The target was a MarR family winged helix-turn-helix transcriptional regulator from Bacillaceae, or possibly one domain of it.

Target sequence: MDDKNKEVVEQLFSAFARFHRKDIETTLSMDRRRSEAKLLMLLHENKQGLKISDLSRLMRVTSPFVTQIVTKLESTHLLVRQHDLKDRRIVRVQLTEKGECAAQEVGEKFYEKFKKLTTYLGEKESEQLAFLLNQAFDFFNEEFKNDKSE

Starting minibinder sequence: SEKEEEEKRLMAEGKSTYKRIRFLQQNGGDEKEKVRLADKLDDLGEQMMKVSDKPANMAFFIFALIGILFQ

Co-folded model of the target and the binder:
Amino acid sequence: MDDKNKEVVEQLFSAFARFHRKDIETTLSMDRRRSEAKLLMLLHENKQGLKISDLSRLMRVTSPFVTQIVTKLESTHLLVRQHDLKDRRIVRVQLTEKGECAAQEVGEKFYEKFKKLTTYLGEKESEQLAFLLNQAFDFFNEEFKNDKSE
Amino acid sequence: SEKEEEEKRLMAEGKSTYKRIRFLQQNGGDEKEKVRLADKLDDLGEQMMKVSDKPANMAFFIFALIGILFQ
């Protein structure tokens, strides 16, 4: 076994271990709010509206869960449901004007957080990080698909 | 060996715990239950670190944590 390769693996493990238990607990306790923000951003990027099935696929959650989020956001006037004119079984959701404002605020919060990170790391380093993260995510997606079909 | 049997037990329990967390994430399941299971998964990873010298065993627990975090 390559000793240098083992050393790099341990360095990666140590780096991820710094986002240990407390970060995971915080993330999981805010899971619904993160899902709501993700749904708002998807509709912001698709102003024509998206079907419940599209949202389920894009968010990688079940359609009943998407429906729960849509119902809550509709109750606070952030989105509307509309039946498709060609097939009334199809429900599309679109942001309201209030919903667009909420989505914009979500986007601004993400931008500010990443702006602080890019300022800290530097522009070139941040671009390299983004490239390497995408490569790592592609690798993990293939590994989990092959090992974890369940 | 006792080491190999413990590694198998920890890995099996880790995989089961991870699958349960992901099921809850995908269905909007109870947040307190997800946190409790994540605590268990973290504890299993710490136990594996004490028992195993194999990087692949620790890689599972790292990847499981990444998967939970980015979903």

All structures and binding effects described here were computed, not measured.

## Mutant 1: D53H

In the D53H mutant, the predicted interaction with the target was essentially unchanged. The parent, here the starting design, could not be placed reliably on the target, and a histidine at this binder loop position found no lasting partner. Removing the negative charge brought no evident benefit, so the swap was dropped.

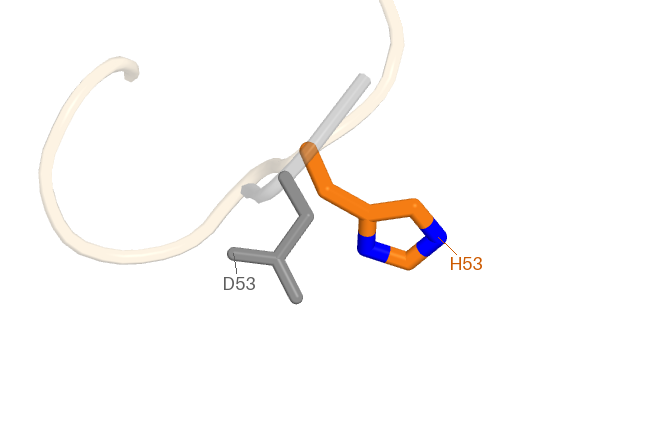
The D53H swap, with no target residue near enough to draw; in the close-ups, the old side chain is gray, the new one orange and target residues blue. Here and below, any dashes link polar atoms that lie close in one sampled model; the description keeps to bonds found in a majority of the models.

## Mutant 2: L65N

Next came L65N, which tended to leave predicted binding alone. It put a small polar amide in place of a leucine in the binder's third helix. Neither version had a trustworthy pose, so the tie said little about what this position preferred. The parent stayed.

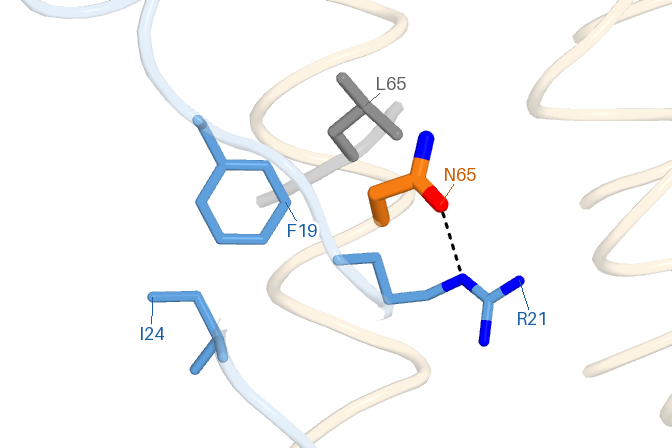
The L65N swap, with target F19, R21 and I24.

## Mutant 3: Y18W

Introducing Y18W left modelled binding about where it was. Tryptophan offered a broader aromatic face on the binder's first helix, but the complex remained too uncertain to assign contacts to either ring. The tyrosine was kept.

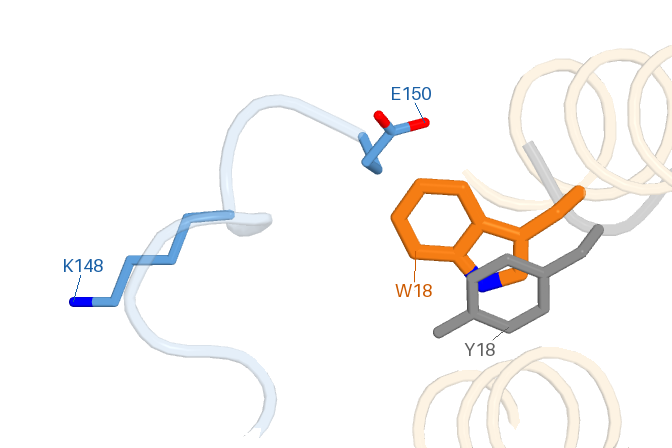
The Y18W swap, with target K148 and E150.

## Mutant 4: Q26F and G28A

With Q26F and G28A together, the predicted interaction was weakened. One swap put an aromatic ring near the end of the binder's first helix, and the other replaced a flexible glycine in the following loop. Without a dependable pose on either side, contacts could not explain the loss, nor could it be pinned on one swap. Both were discarded.

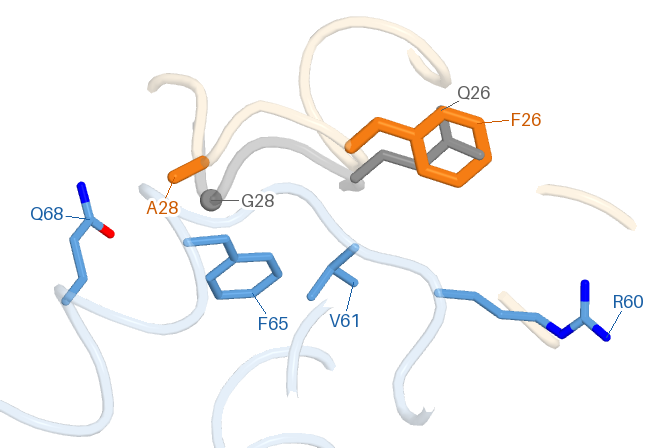
The Q26F and G28A swaps, with target R60, V61, F65 and Q68.

## Mutant 5: L69S

L69S made little difference to predicted binding. Serine removed most of a hydrophobic side chain near the end of the binder's third helix, but with the docking unresolved before and after, there was no defined contact to lose. The parent was retained.

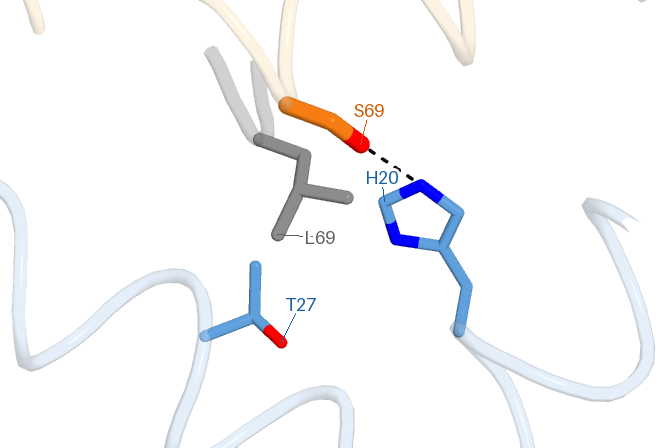
The L69S swap, with target H20 and T27.

## Mutant 6: L65F

Putting in L65F left computed binding much as before. Phenylalanine kept this third-helix position hydrophobic while adding bulk, yet it did no more than asparagine had to settle the binder on the target. It was not taken forward.

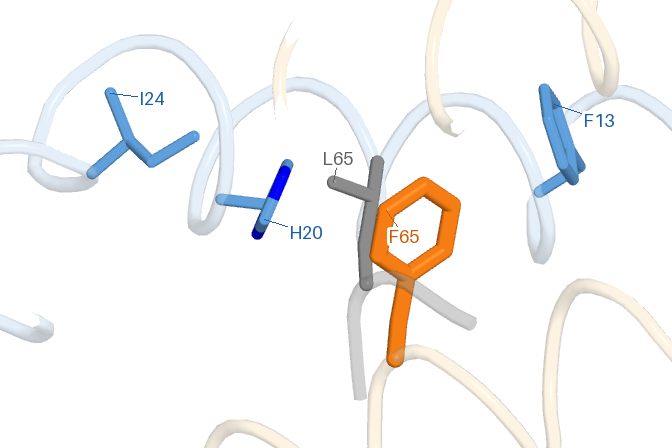
The L65F swap, with target F13, H20 and I24.

## Mutant 7: L65Y

In the L65Y mutant, the predicted interaction stayed at about the parent's level. The tyrosine did lie against target I24, a reasonable partner for an aromatic ring, whereas the leucine had no assignable contact. That brought no overall advantage, and binder L65 stayed.

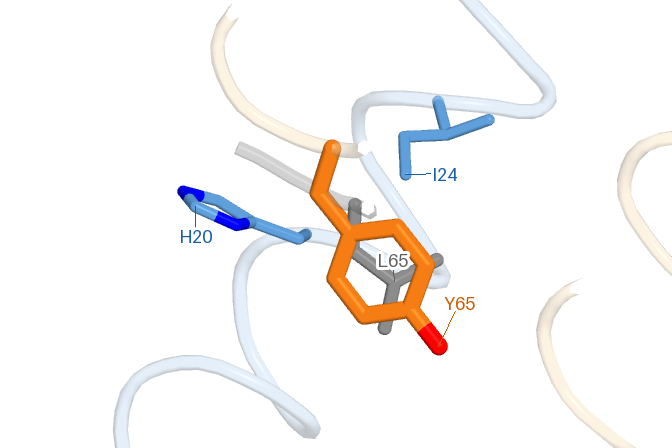
The L65Y swap, with target H20 and I24.

## Mutant 8: L69F

L69F also tended to leave modelled binding unchanged. A larger side chain at the end of the third helix, like the smaller serine, left the binder's placement uncertain, so the two could not be told apart by their contacts. The starting design remained the parent.

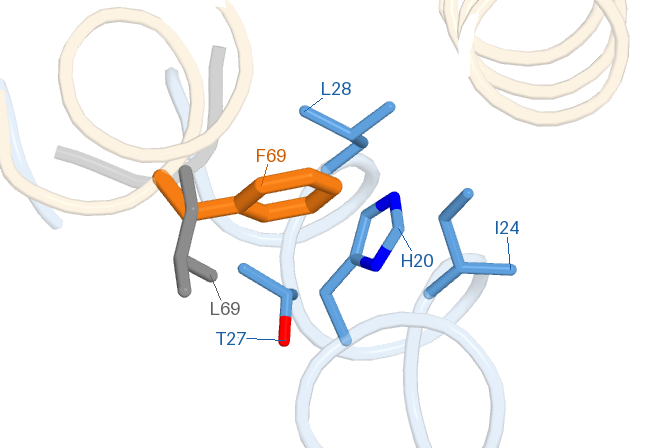
The L69F swap, with target H20, I24, T27 and L28.

## Mutant 9: D42Q and F63L

Introducing D42Q and F63L together raised predicted binding, and the binder now took up a defined pose. In its second helix, Q42 lay against target R21 and I24, while in its third, L63 packed against target F140 and F144.

Glutamine is neutral and longer than aspartate, which may have suited a spot beside a hydrophobic isoleucine. Leucine may have fitted against the target's rings more easily than a rigid phenylalanine. Neither swap was tested alone, so the gain belonged to the pair, and this mutant became the parent.

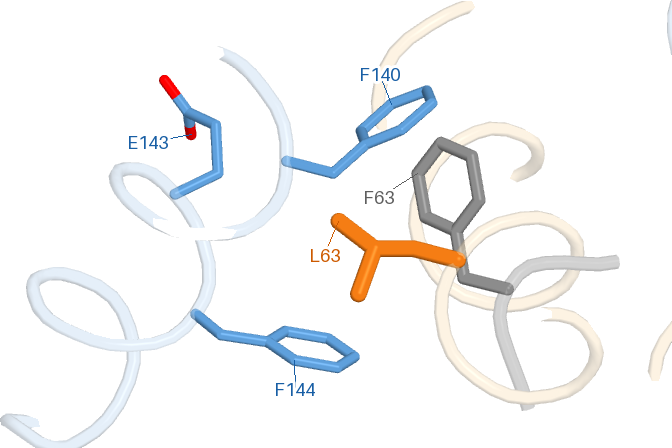
The F63L swap, with target F140, E143 and F144.

## Mutant 10: D43L and A64R

In the mutant carrying D43L and A64R, the predicted interaction was weakened. In the parent, D43 on the binder's second helix formed a salt bridge with target R21, and A64 on the third just grazed target F144. After the swaps, the pose was no longer reliable.

Leucine could not replace the charge pairing, and arginine brought a long, charged side chain up to an aromatic surface. Either or both could have been responsible, and both were dropped.

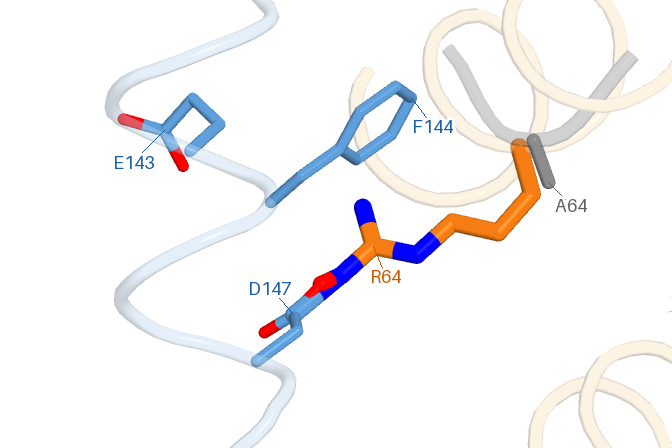
The A64R swap, with target E143, F144 and D147.

## Mutant 11: I62M

I62M tended to leave predicted binding as it was. Methionine at this third-helix position packed against target F13 and F16, just as isoleucine had, although binder M49 and M58 lost touch with target F13. The aromatic patch seemed to accept a more flexible hydrophobic side chain without rewarding it. The parent stood.

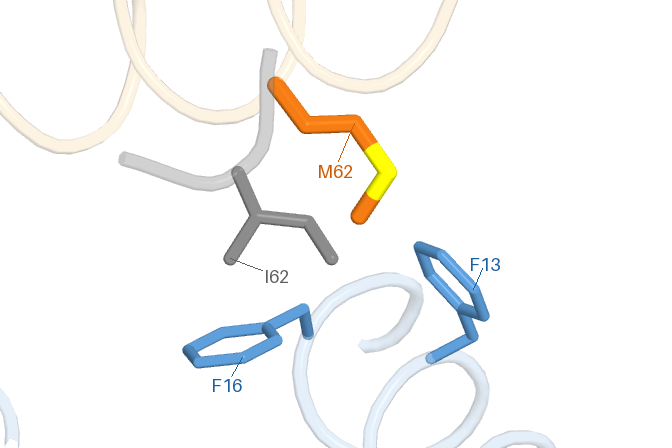
The I62M swap, with target F13 and F16.

## Mutant 12: I62A

Introducing I62A left modelled binding largely intact. Even alanine's methyl group still reached target F13 and F16. Taken with the methionine result, this suggested that binder position 62 sat close to those rings and that its size mattered little among these nonpolar residues. Isoleucine was kept.

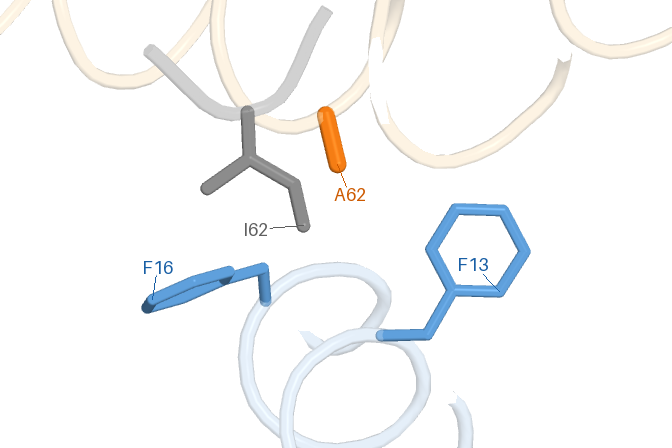
The I62A swap, with target F13 and F16.

## Mutant 13: D39F

In the D39F mutant, the predicted interaction was strengthened. D39, in the binder's second helix, had made a backbone hydrogen bond to target R21. The phenylalanine packed against R21 and I24, and an aromatic face is a good match for both an arginine side chain and a branched hydrocarbon.

The surroundings shifted too. Binder Q42 traded its packing on those same residues for hydrogen bonds to target R21 and the backbone of target F19. Binder L69 reached target L28, while the salt bridge from binder K15 to target D147 was lost. The new packing and hydrogen bonds apparently outweighed the losses, and D39F joined the parent.

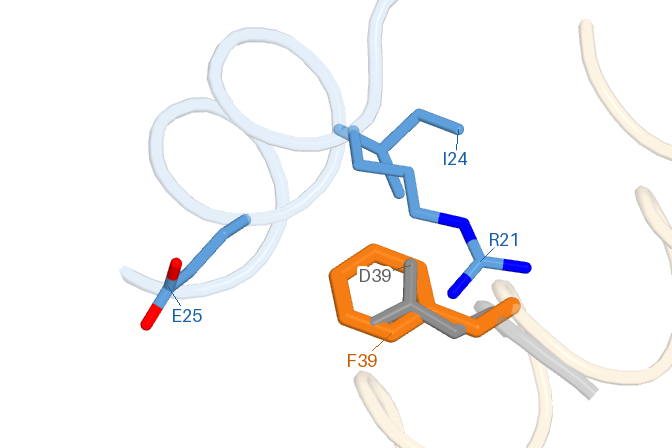
The D39F swap, with target R21, I24 and E25.

## Mutant 14: L69D

L69D made predicted binding far worse. In this parent, binder L69 nestled among target F19, I24, T27 and L28, and with aspartate there the complex lost its defined pose. Burying a carboxylate in such a largely hydrophobic pocket would be costly, which probably explained the drop. Serine had looked harmless here, but in a binder with no settled pose to disrupt. The leucine stayed.

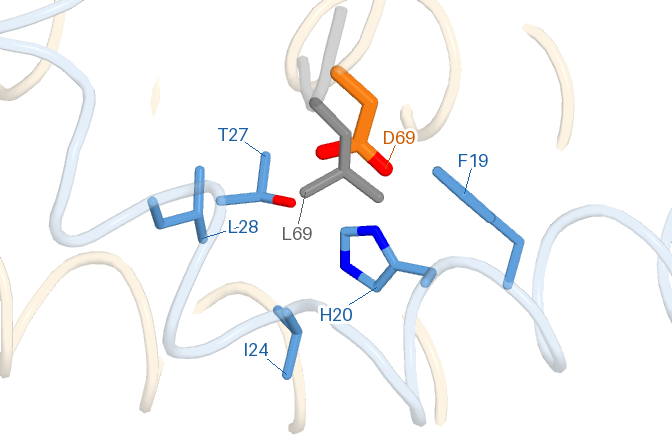
The L69D swap, with target F19, H20, I24, T27 and L28.

## Mutant 15: Y18H

Introducing Y18H lowered predicted binding. From the binder's first helix, Y18 had packed against target F140 and F144, whereas histidine held no consistent contact. The smaller, more polar ring was probably a poorer partner for these phenylalanines. That fitted the earlier tolerance of tryptophan, although the uncertain pose made that a weak test. The swap was rejected.

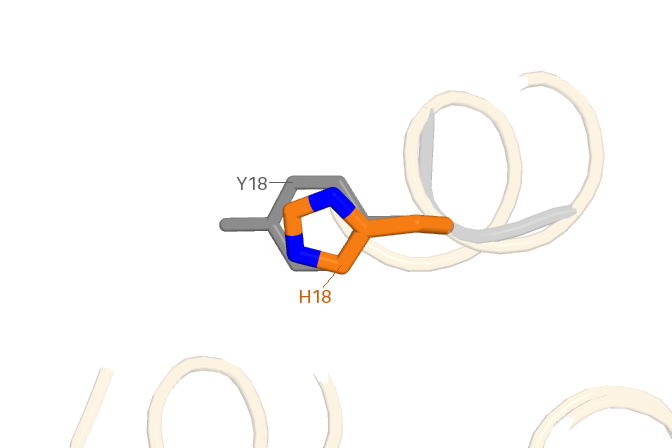
The Y18H swap, with the old binder laid onto the new pose and no target residue near enough to draw.

## Mutant 16: K54M and L69N

With K54M and L69N combined, the predicted interaction was greatly weakened. Binder K54, in a loop, had no persistent target contact, while L69 had occupied the pocket of target F19, I24, T27 and L28. The mutant could not be docked with confidence.

The resemblance to L69D made the asparagine the likelier cause, hinting that even a neutral polar group was unwelcome there. A contribution from K54M could not be excluded, and neither swap was kept.

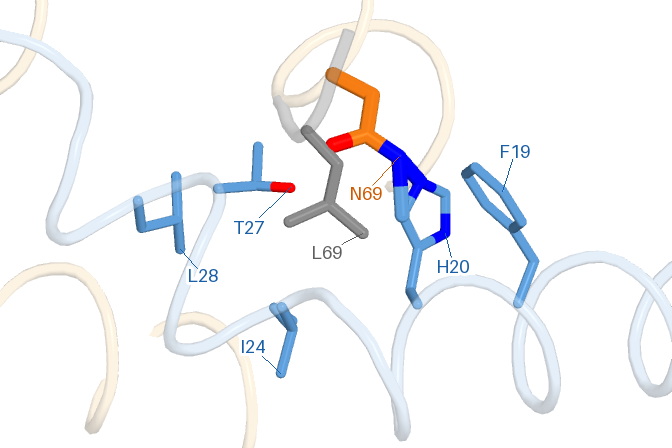
The L69N swap, with target F19, H20, I24, T27 and L28.

## Mutant 17: K34M

K34M improved predicted binding by a large margin. K34, in the binder's second helix, had formed a salt bridge with target D31, and methionine simply packed against that residue. Nearby, binder E31 gained packing on target D31 and hydrogen bonds to the backbone of target D31 and R32, while binder V35 lost contact with target L28.

Methionine is no obvious partner for aspartate, so the direct contact hardly explained the gain. An exposed salt bridge can be worth little, though, and giving it up may have let this end of the helix seat more closely. This mutant became the parent.

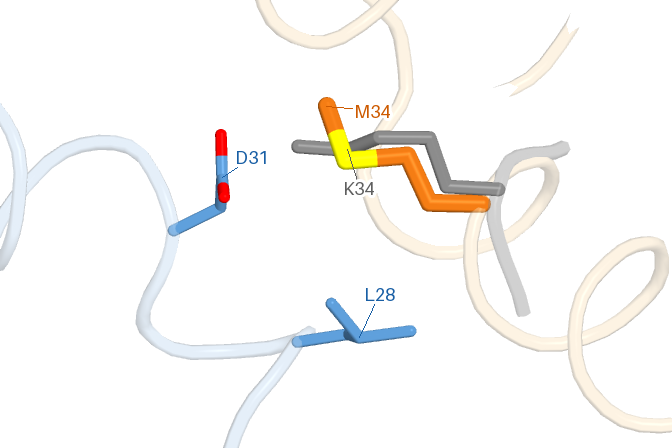
The K34M swap, with target L28 and D31.

## Mutant 18: G67K

Introducing G67K raised predicted binding. Glycine, in the binder's third helix, had only brushed target F137. Lysine packed against target F137 and F140 and hydrogen-bonded to target N141, and binder Q42 regained its contact with target I24.

Lysine's hydrocarbon stem can lie across aromatic rings while its amine reaches a polar partner, which probably suited this mixed surface. Replacing glycine may also have steadied the helix. The swap was kept.

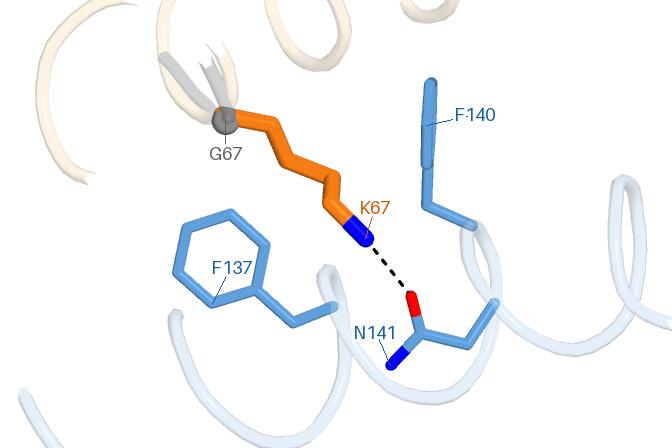
The G67K swap, with target F137, F140 and N141.

## What the target wanted from a binder

The best design carried K34M, D39F, D42Q, F63L and G67K. It had a confidently modelled interface and was predicted to bind far better than the starting design.

Final sequence: SEKEEEEKRLMAEGKSTYKRIRFLQQNGGDEKEMVRLAFKLQDLGEQMMKVSDKPANMAFFILALIKILFQ

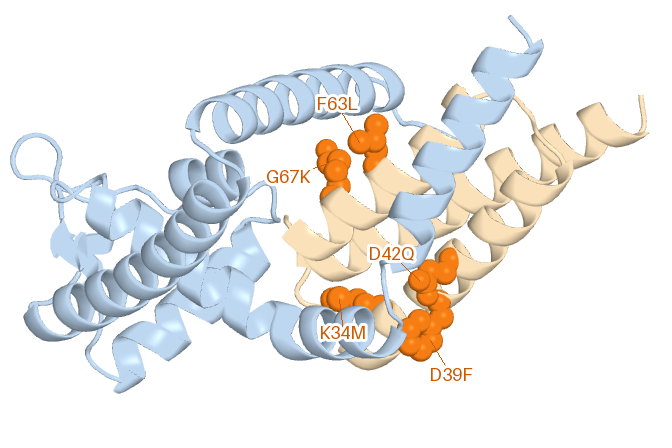
The whole final complex, with the target pale blue, the binder pale orange and the side chains that differ from the start as orange spheres.

The predictions favored a mostly hydrophobic third helix laid across the target's phenylalanines. Binder M58, F61, I62 and L65 covered the patch around target F16, with position 62 accepting either methionine or alanine. Binder L69 in the pocket of target F19, I24, T27 and L28 looked essential once a pose was established. Around target F137, F140 and F144, the models favored binder L63, a large aromatic at position 18, and a lysine at 67 that could also reach target N141.

Along the second helix, the favored arrangement surrounded target R21 with an aromatic ring at binder 39, a hydrogen-bonding glutamine at 42 and an aspartate at 43. The support for Q42, D43 and L63 came from paired swaps and modelled contacts, so their separate worth remained uncertain. At binder 34, methionine beside target L28 and D31 was preferred to lysine, despite the lost salt bridge.

The predictions argued against aspartate, and probably asparagine, at binder 69, against histidine at 18, and against the pairs D43L with A64R and Q26F with G28A. Overall, they favored nonpolar packing on the target's hydrophobic patches, with polar groups placed where they could find a partner.